Designing a minibinder against OsmC

How can a small helical protein hold on to a surface rich in positive charge? This site on the osmotically inducible protein OsmC from Prochlorococcus mixes lysines and an arginine with hydrophobic side chains. Charged groups are comfortable in water, so a binder must make up for the water it displaces.

The target sequence, possibly one domain of the protein: MSIKAKYVGEFQSEIIFENQLKIKTNSNRNLHDSCEQTKPSNLLSASLASCISTTLGIILEKNNIESKSFYVDIISKSDVQNNKISTLHCKICLPLIKKLKIKNFIKEKIESSFISNSLKESINISYEYIFNR

The starting minibinder, 83 residues long: GPYSGLSKAEKERLMSALRRQIRPLEDRILKLEDRIDAAKEKIKNGEGDKGVNKRRIARLEARIDVLDEQVTRLERMVRAAAA

All structures and effects on binding here are predicted by computer, not measured. Residues numbered 96 and above belong to the target, and all others named belong to the binder.

At the start, the binder's first helix packs Glu26, Ile29 and Leu30 against Leu100, with Leu30 also meeting Lys101. Glu33 rests on Lys99 and Leu100 and hydrogen-bonds to the backbone of Leu100 and Lys101. Asp34 forms a salt bridge with Lys101, and Asp37 with both Lys99 and Lys101. On the second helix, Thr72 hydrogen-bonds to Arg133. This design is the current lead until a trial scores above it, and every trial edits the current lead.

1. What happens with Glu26→Ser, Asp37→Gln and Thr72→Tyr? Result: The variant is predicted to bind worse, and in a different pose. Small Ser26 only grazes Leu100, neutral Gln37 loses both salt bridges, and Tyr72 lies against Lys98 instead of bonding to Arg133. Any of these could contribute.

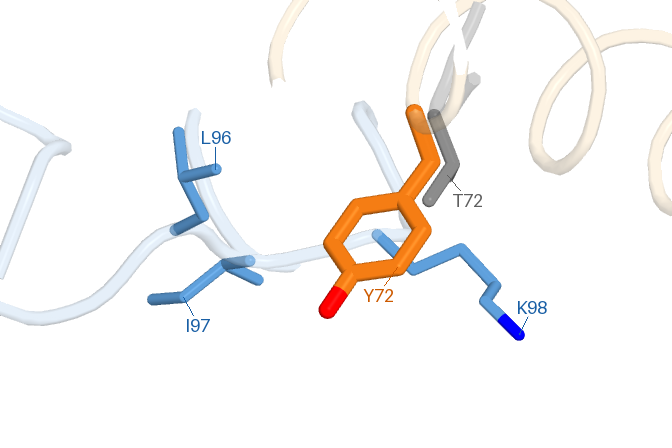
Thr72→Tyr near target Leu96, Ile97 and Lys98, with the old binder laid onto the new pose, the old side chain gray, the new one orange and target residues blue. The close-ups each come from a single predicted structure, whose polar contacts are dashed; the text goes by what most predictions agree on, which may be fewer bonds.

2. How do Asp34→Leu, Asp37→Gln and Asp65→Met fare? Result: They score far below the current lead, with no reliable pose. Asp65 only brushes Lys98, so the likelier cause is removing both aspartates that pair with the Lys99 and Lys101 patch.

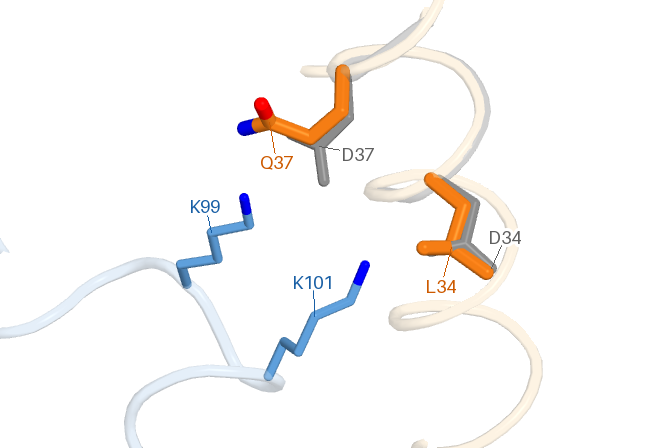
Asp37→Gln and Asp34→Leu near target Lys99 and Lys101, overlaid on the earlier pose.

3. What follows from Leu30→Val, Glu33→Pro, Asp34→Met and Glu75→Asp? Result: Predicted binding is much worse, and the binder's position is uncertain. Proline cannot supply Glu33's side-chain hydrogen bonds and tends to disrupt helices. Valine has less reach than leucine, and methionine has no charge for Lys101, so several causes are plausible.

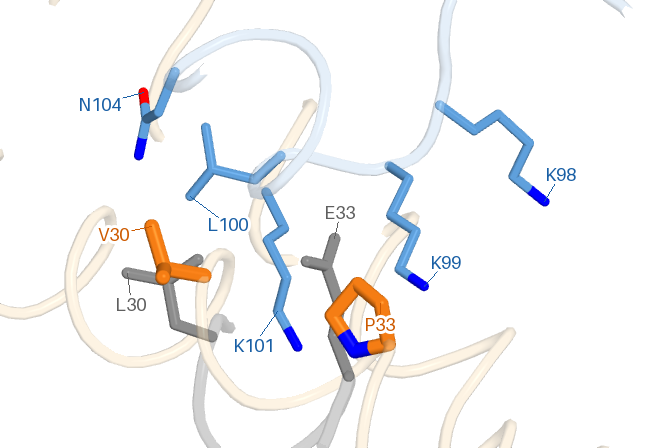
Glu33→Pro and Leu30→Val near target Lys99, Leu100 and Lys101, overlaid on the earlier pose.

4. What do Ile29→Leu, Glu33→His and Asp34→Ala do to the first helix? Result: The design scores far lower and cannot be placed with confidence. Leucine preserves the hydrophobic character beside Leu100, so suspicion falls on losing the two acids that engage Lys101's backbone and side chain.

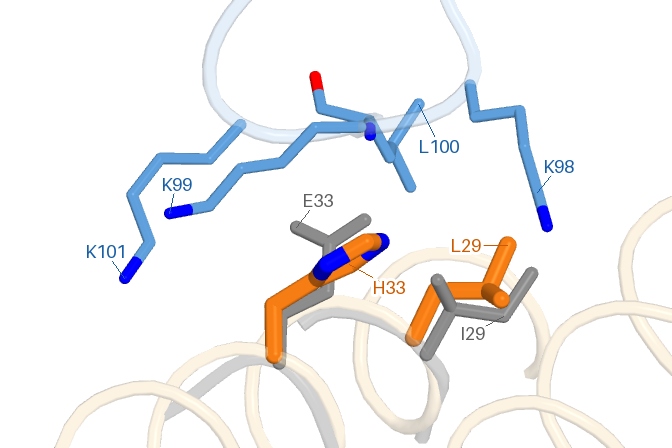
Glu33→His and Ile29→Leu near target Lys99, Leu100 and Lys101, overlaid on the earlier pose.

5. How does the binder respond to Leu30→Ile, Asp65→Glu and Asp68→Leu? Result: It is predicted to bind worse. Ile30 keeps Lys101 but loses Leu100, and Asp37's bridge to Lys101 disappears. Positions 65 and 68 give up faint contacts with Lys98 and Arg133. Isoleucine branches closer to the backbone than leucine and may fit less well.

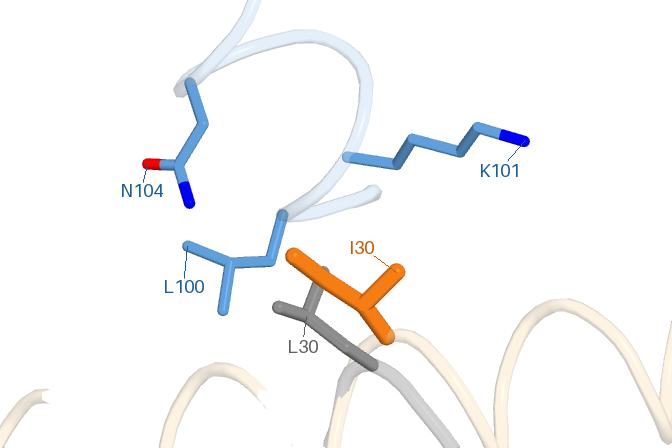
Leu30→Ile beside target Leu100, Lys101 and Asn104.

6. What comes of Asp34→Trp, Asp37→Asn, Asp65→Asn and Thr72→Ser? Result: This set scores far below the current lead and yields no dependable pose. As in trial 2, both aspartates facing Lys101 become neutral, which probably matters. Asparagine keeps roughly the shape of aspartate but cannot form a salt bridge.

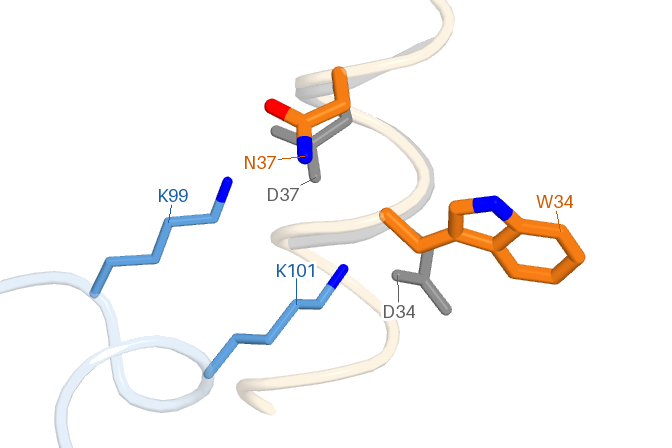
Asp34→Trp and Asp37→Asn near target Lys99 and Lys101, overlaid on the earlier pose.

7. What is the effect of Ile36→Gln and Arg76→Asp, one on each helix? Result: The pair is predicted to bind better and becomes the current lead. Arg76 has no steady target contact, whereas Asp76 forms a salt bridge with Arg133. The charge reversal plausibly helps, even though Arg79 now sits near that same positive residue. Position 36 makes no lasting contact before or after, and its share is unknown.

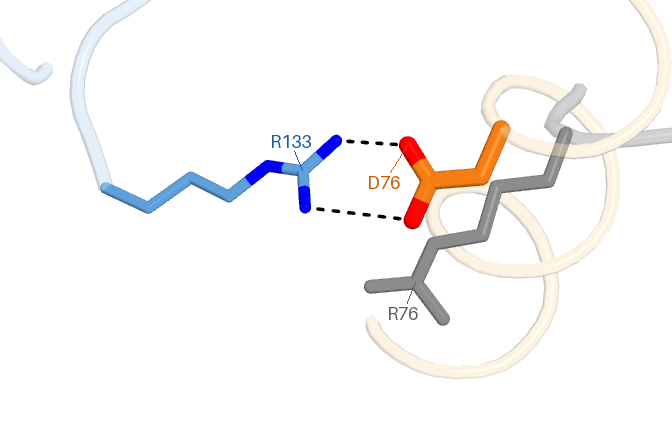
Arg76→Asp beside target Arg133.

8. Where do Leu30→Ile and Glu61→Ser leave the design? Result: It scores far below the current lead. This time Ile30 still packs against both Leu100 and Lys101, and Ser61 loses only a light touch on Lys98. The contacts do not explain so large a drop.

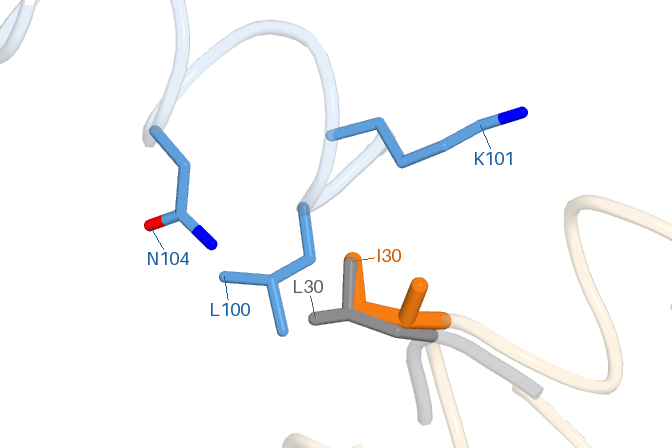
Leu30→Ile beside target Leu100, Lys101 and Asn104.

9. What about Ile29→Val, Glu61→Asp and Asp68→Met? Result: Predicted binding is better, and all three edits pass into the current lead. Smaller Val29 keeps the packing on Leu100, while Asp61 turns a glancing contact with Lys98 into a salt bridge. Met68 brushes Lys103, as the aspartate does, but also reaches Leu100. The new charge pair and the added hydrophobic surface could both help.

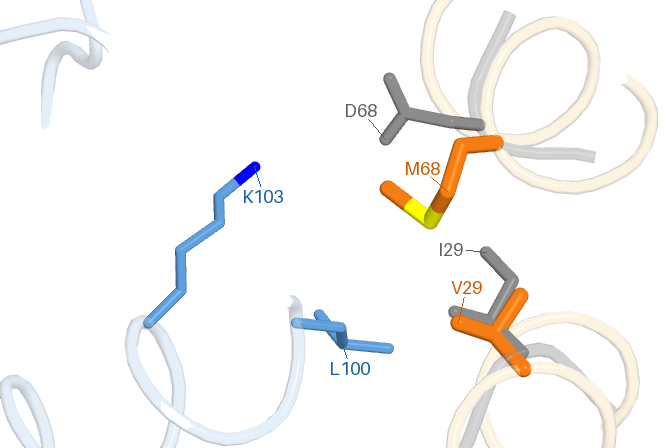
Ile29→Val and Asp68→Met beside target Leu100 and Lys103.

10. How do Glu33→Asp and Asp37→Asn compare with the current lead? Result: They score far below it, without a trustworthy pose. Aspartate keeps Glu33's charge but is one carbon shorter, perhaps too short to reach the backbone of Leu100 and Lys101. Asn37 also gives up the charge behind two salt bridges, so the effects cannot be separated.

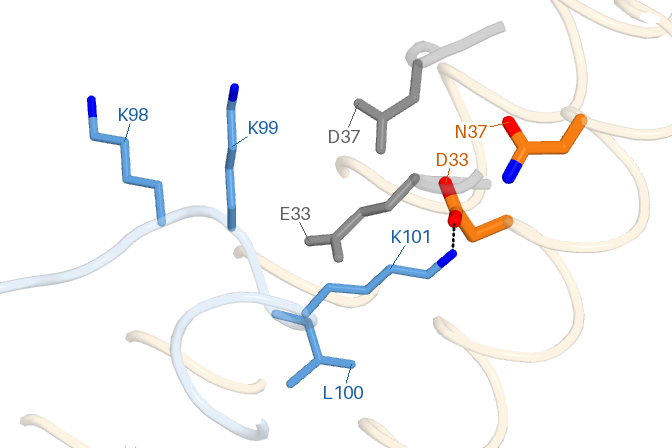
Glu33→Asp and Asp37→Asn near target Lys99, Leu100 and Lys101.

11. What happens with Glu26→Ala, Leu30→Phe, Glu33→Met and Asp65→Asn? Result: The variant is predicted to bind much worse, and its placement is unclear. Three residues packing on Leu100 change at once: one shrinks, one grows and one loses its carboxylate. Methionine has about the reach of glutamate but is a poor hydrogen-bond partner, a likely part of the problem.

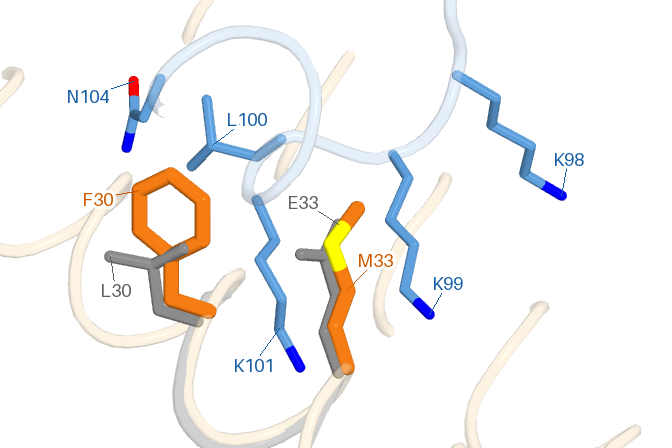
Leu30→Phe and Glu33→Met near target Leu100 and Lys101, overlaid on the earlier pose.

12. What do Lys40→Glu, Val52→Ala, Thr72→Tyr and Ala80→Glu bring? Result: The design scores above the current lead and replaces it. Thr72 by now only skims Arg133, but Tyr72 packs against Leu96, Lys103 and Phe131 and hydrogen-bonds to the backbone of Ile97. A ring tipped with a hydroxyl suits such a mixed surface. Glu75 also gains salt bridges to Lys103 and Lys107, and Glu33 gains packing on Lys101. The other edited residues make no steady contact, though they make the binder more negative overall. Tyrosine sits differently in trial 1, so its value probably depends on its surroundings.

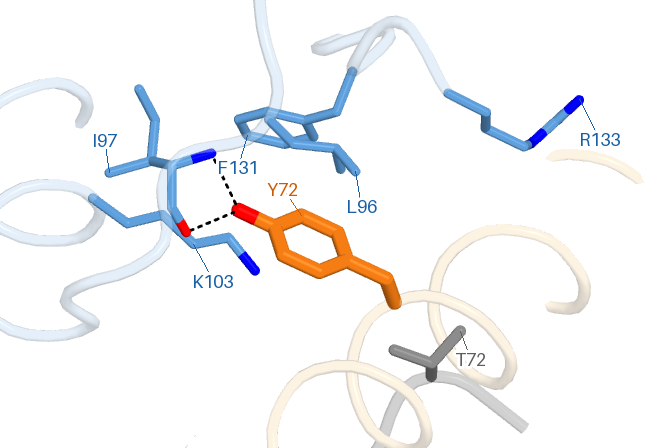
Thr72→Tyr among target Leu96, Ile97, Lys103, Phe131 and Arg133.

13. How do Glu33→His and Asp61→Asn turn out? Result: Predicted binding is far worse. His33 retains packing on Lys99 and the hydrogen bond to Leu100's backbone, but loses the bond to Lys101 and the packing on Leu100 and Lys101. Asp61 only grazes Lys98 in the current lead, and Asn61 loses even that. Position 33 is the likelier cause, since a ring cannot copy a carboxylate's geometry.

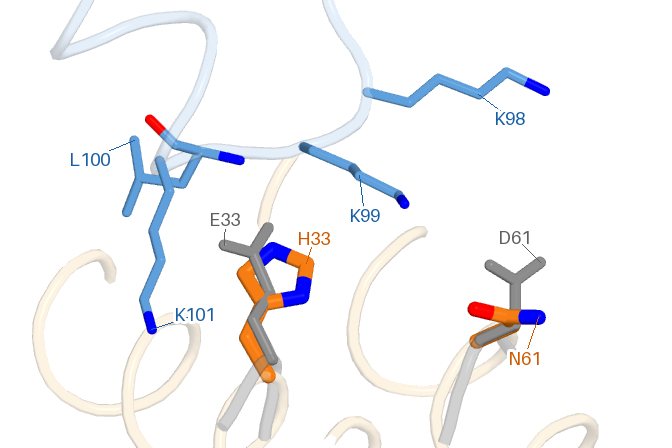
Glu33→His and Asp61→Asn near target Lys98, Lys99, Leu100 and Lys101.

14. What follows from Glu26→Leu, Glu33→Met and Asp61→Glu? Result: The variant scores far lower and finds no convincing pose. Leucine could in principle pack on Leu100, and Glu61 restores the starting residue. That points toward the loss of Glu33's backbone hydrogen bonds.

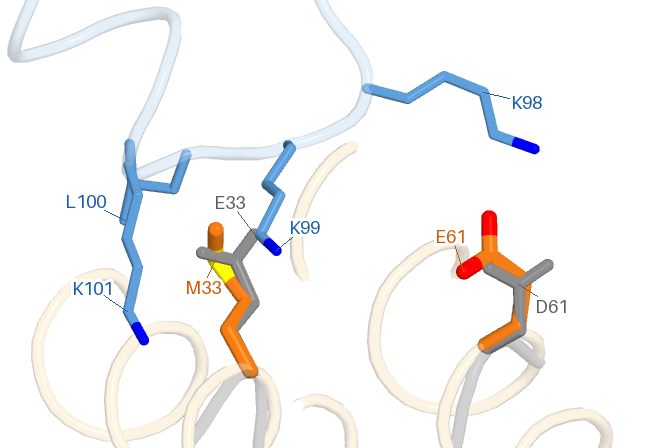
Glu33→Met and Asp61→Glu near target Lys98 through Lys101, overlaid on the earlier pose.

15. What is the effect of Glu33→Asp, Asp65→Thr and Glu75→Arg? Result: The binder is predicted to bind far worse, with its pose in doubt. Position 33 is shortened again, and a positive arginine replaces the acid bridging Lys103 and Lys107. Both helices may therefore lose their hold.

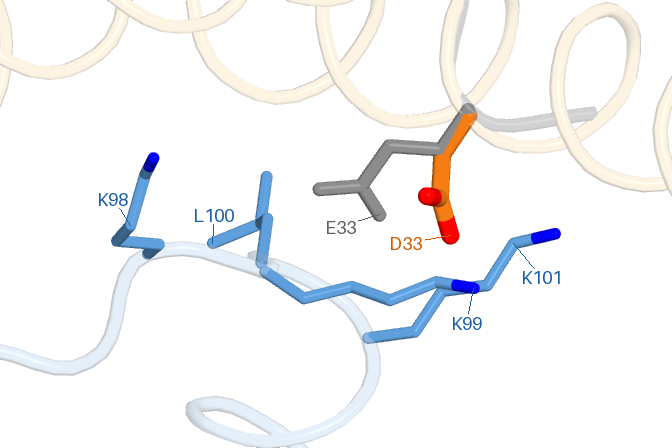
Glu33→Asp near target Lys99, Leu100 and Lys101, overlaid on the earlier pose.

16. How does the design fare with Glu26→Thr, Glu33→Lys and Arg79→Lys? Result: It scores far below the current lead, and no reliable pose emerges. Lysine cannot accept hydrogen bonds as Glu33 does, and Lys99 and Lys101 would probably repel it. The other edits may disturb packing on Leu100 and Arg79's contacts with Glu128 and Ile130.

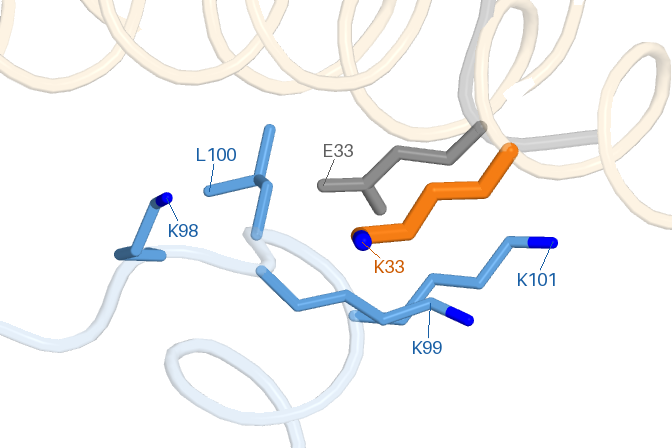
Glu33→Lys near target Lys99, Leu100 and Lys101, overlaid on the earlier pose.

17. What comes of Glu26→Trp and Arg79→Tyr? Result: The pair is predicted to bind much worse. Trp26 still packs on Leu100, but Tyr79 loses Ile130 and hardly reaches Glu128. Tyr72 gives up its packing on Leu96 and Lys103 and its bond to Ile97, instead hydrogen-bonding to Lys103 and resting on Arg133. Glu40 gains a salt bridge to Lys99, which apparently cannot make up for these losses.

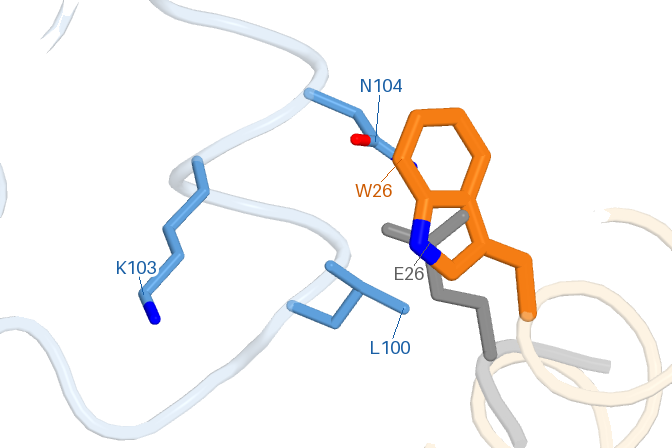
Glu26→Trp beside target Leu100, Lys103 and Asn104.

18. What about Glu33→Gln, Asp34→Lys, Asp37→Leu and Asp61→Leu? Result: These score far lower, leaving the pose unresolved. All three acids facing Lys99 and Lys101 are gone, and one becomes positive. Glutamine can still accept a hydrogen bond, but the overall charge match is probably lost.

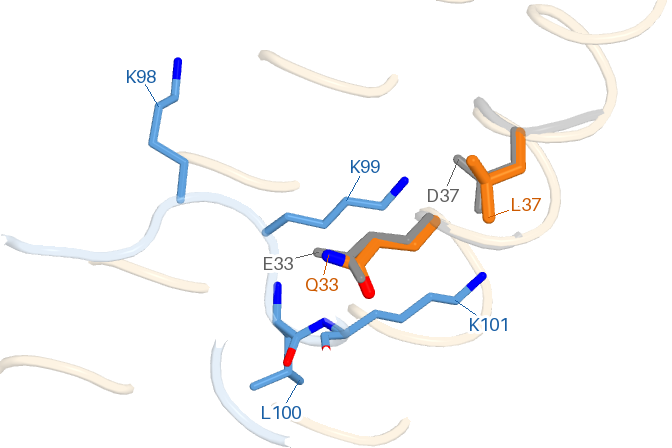
Glu33→Gln and Asp37→Leu near target Lys99, Leu100 and Lys101, overlaid on the earlier pose.

19. Where do Glu33→Lys and Tyr72→His leave the binder? Result: Predicted binding is much worse, with no credible pose. Lys33 again brings positive charge toward the lysines, while the smaller His72 may not span Leu96, Phe131 and the Ile97 backbone. Either could be responsible.

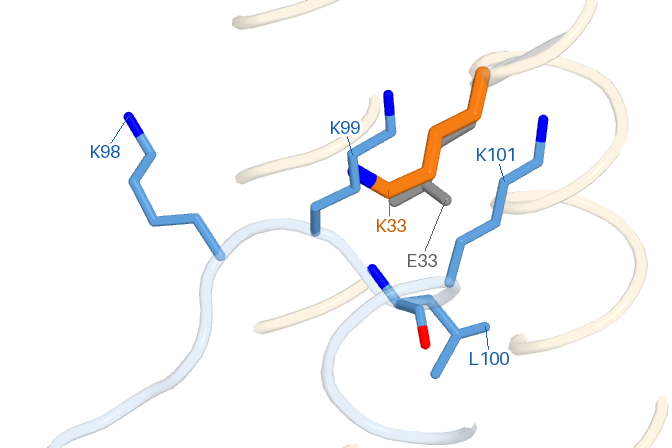
Glu33→Lys near target Lys99, Leu100 and Lys101, overlaid on the earlier pose.

The best design comes from trial 12 and also carries the edits of trials 7 and 9. It has a confidently modelled interface and is predicted to bind far better than the start.

Its sequence: GPYSGLSKAEKERLMSALRRQIRPLEDRVLKLEDRQDAAEEKIKNGEGDKGANKRRIARLDARIDVLMEQVYRLEDMVREAAA

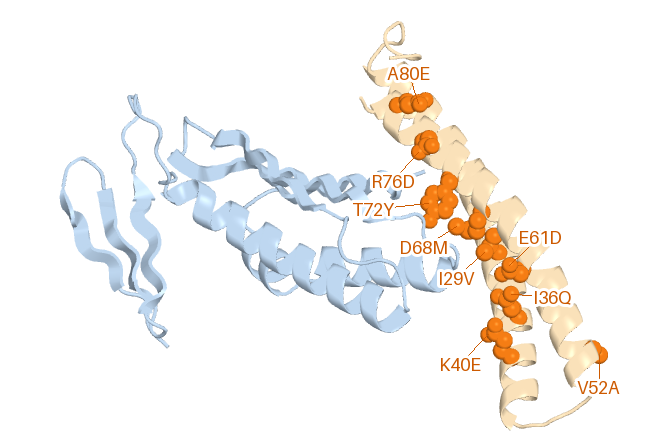
The whole final complex, with the target pale blue, the binder pale orange and side chains that differ from the start as orange spheres.

What does this target want? On the first helix, the predictions favor Glu33, whose length and carboxylate suit the backbone of Leu100 and Lys101, with Asp34 and Asp37 pairing with the nearby lysines. Every variant replacing Glu33 scores far lower, although none changes it alone. Around Leu100 they favor packing from Glu26, Val29, Leu30 and Met68.

On the second helix, they favor tyrosine at 72 against Leu96, Ile97, Lys103 and Phe131, acids at 75 and 76 for Lys103, Lys107 and Arg133, and long Arg79 against Glu128 and Ile130. They argue against neutralizing or reversing the acids that form these salt bridges, shortening Glu33, putting isoleucine at 30, or placing bulky rings at 26 and 79 together.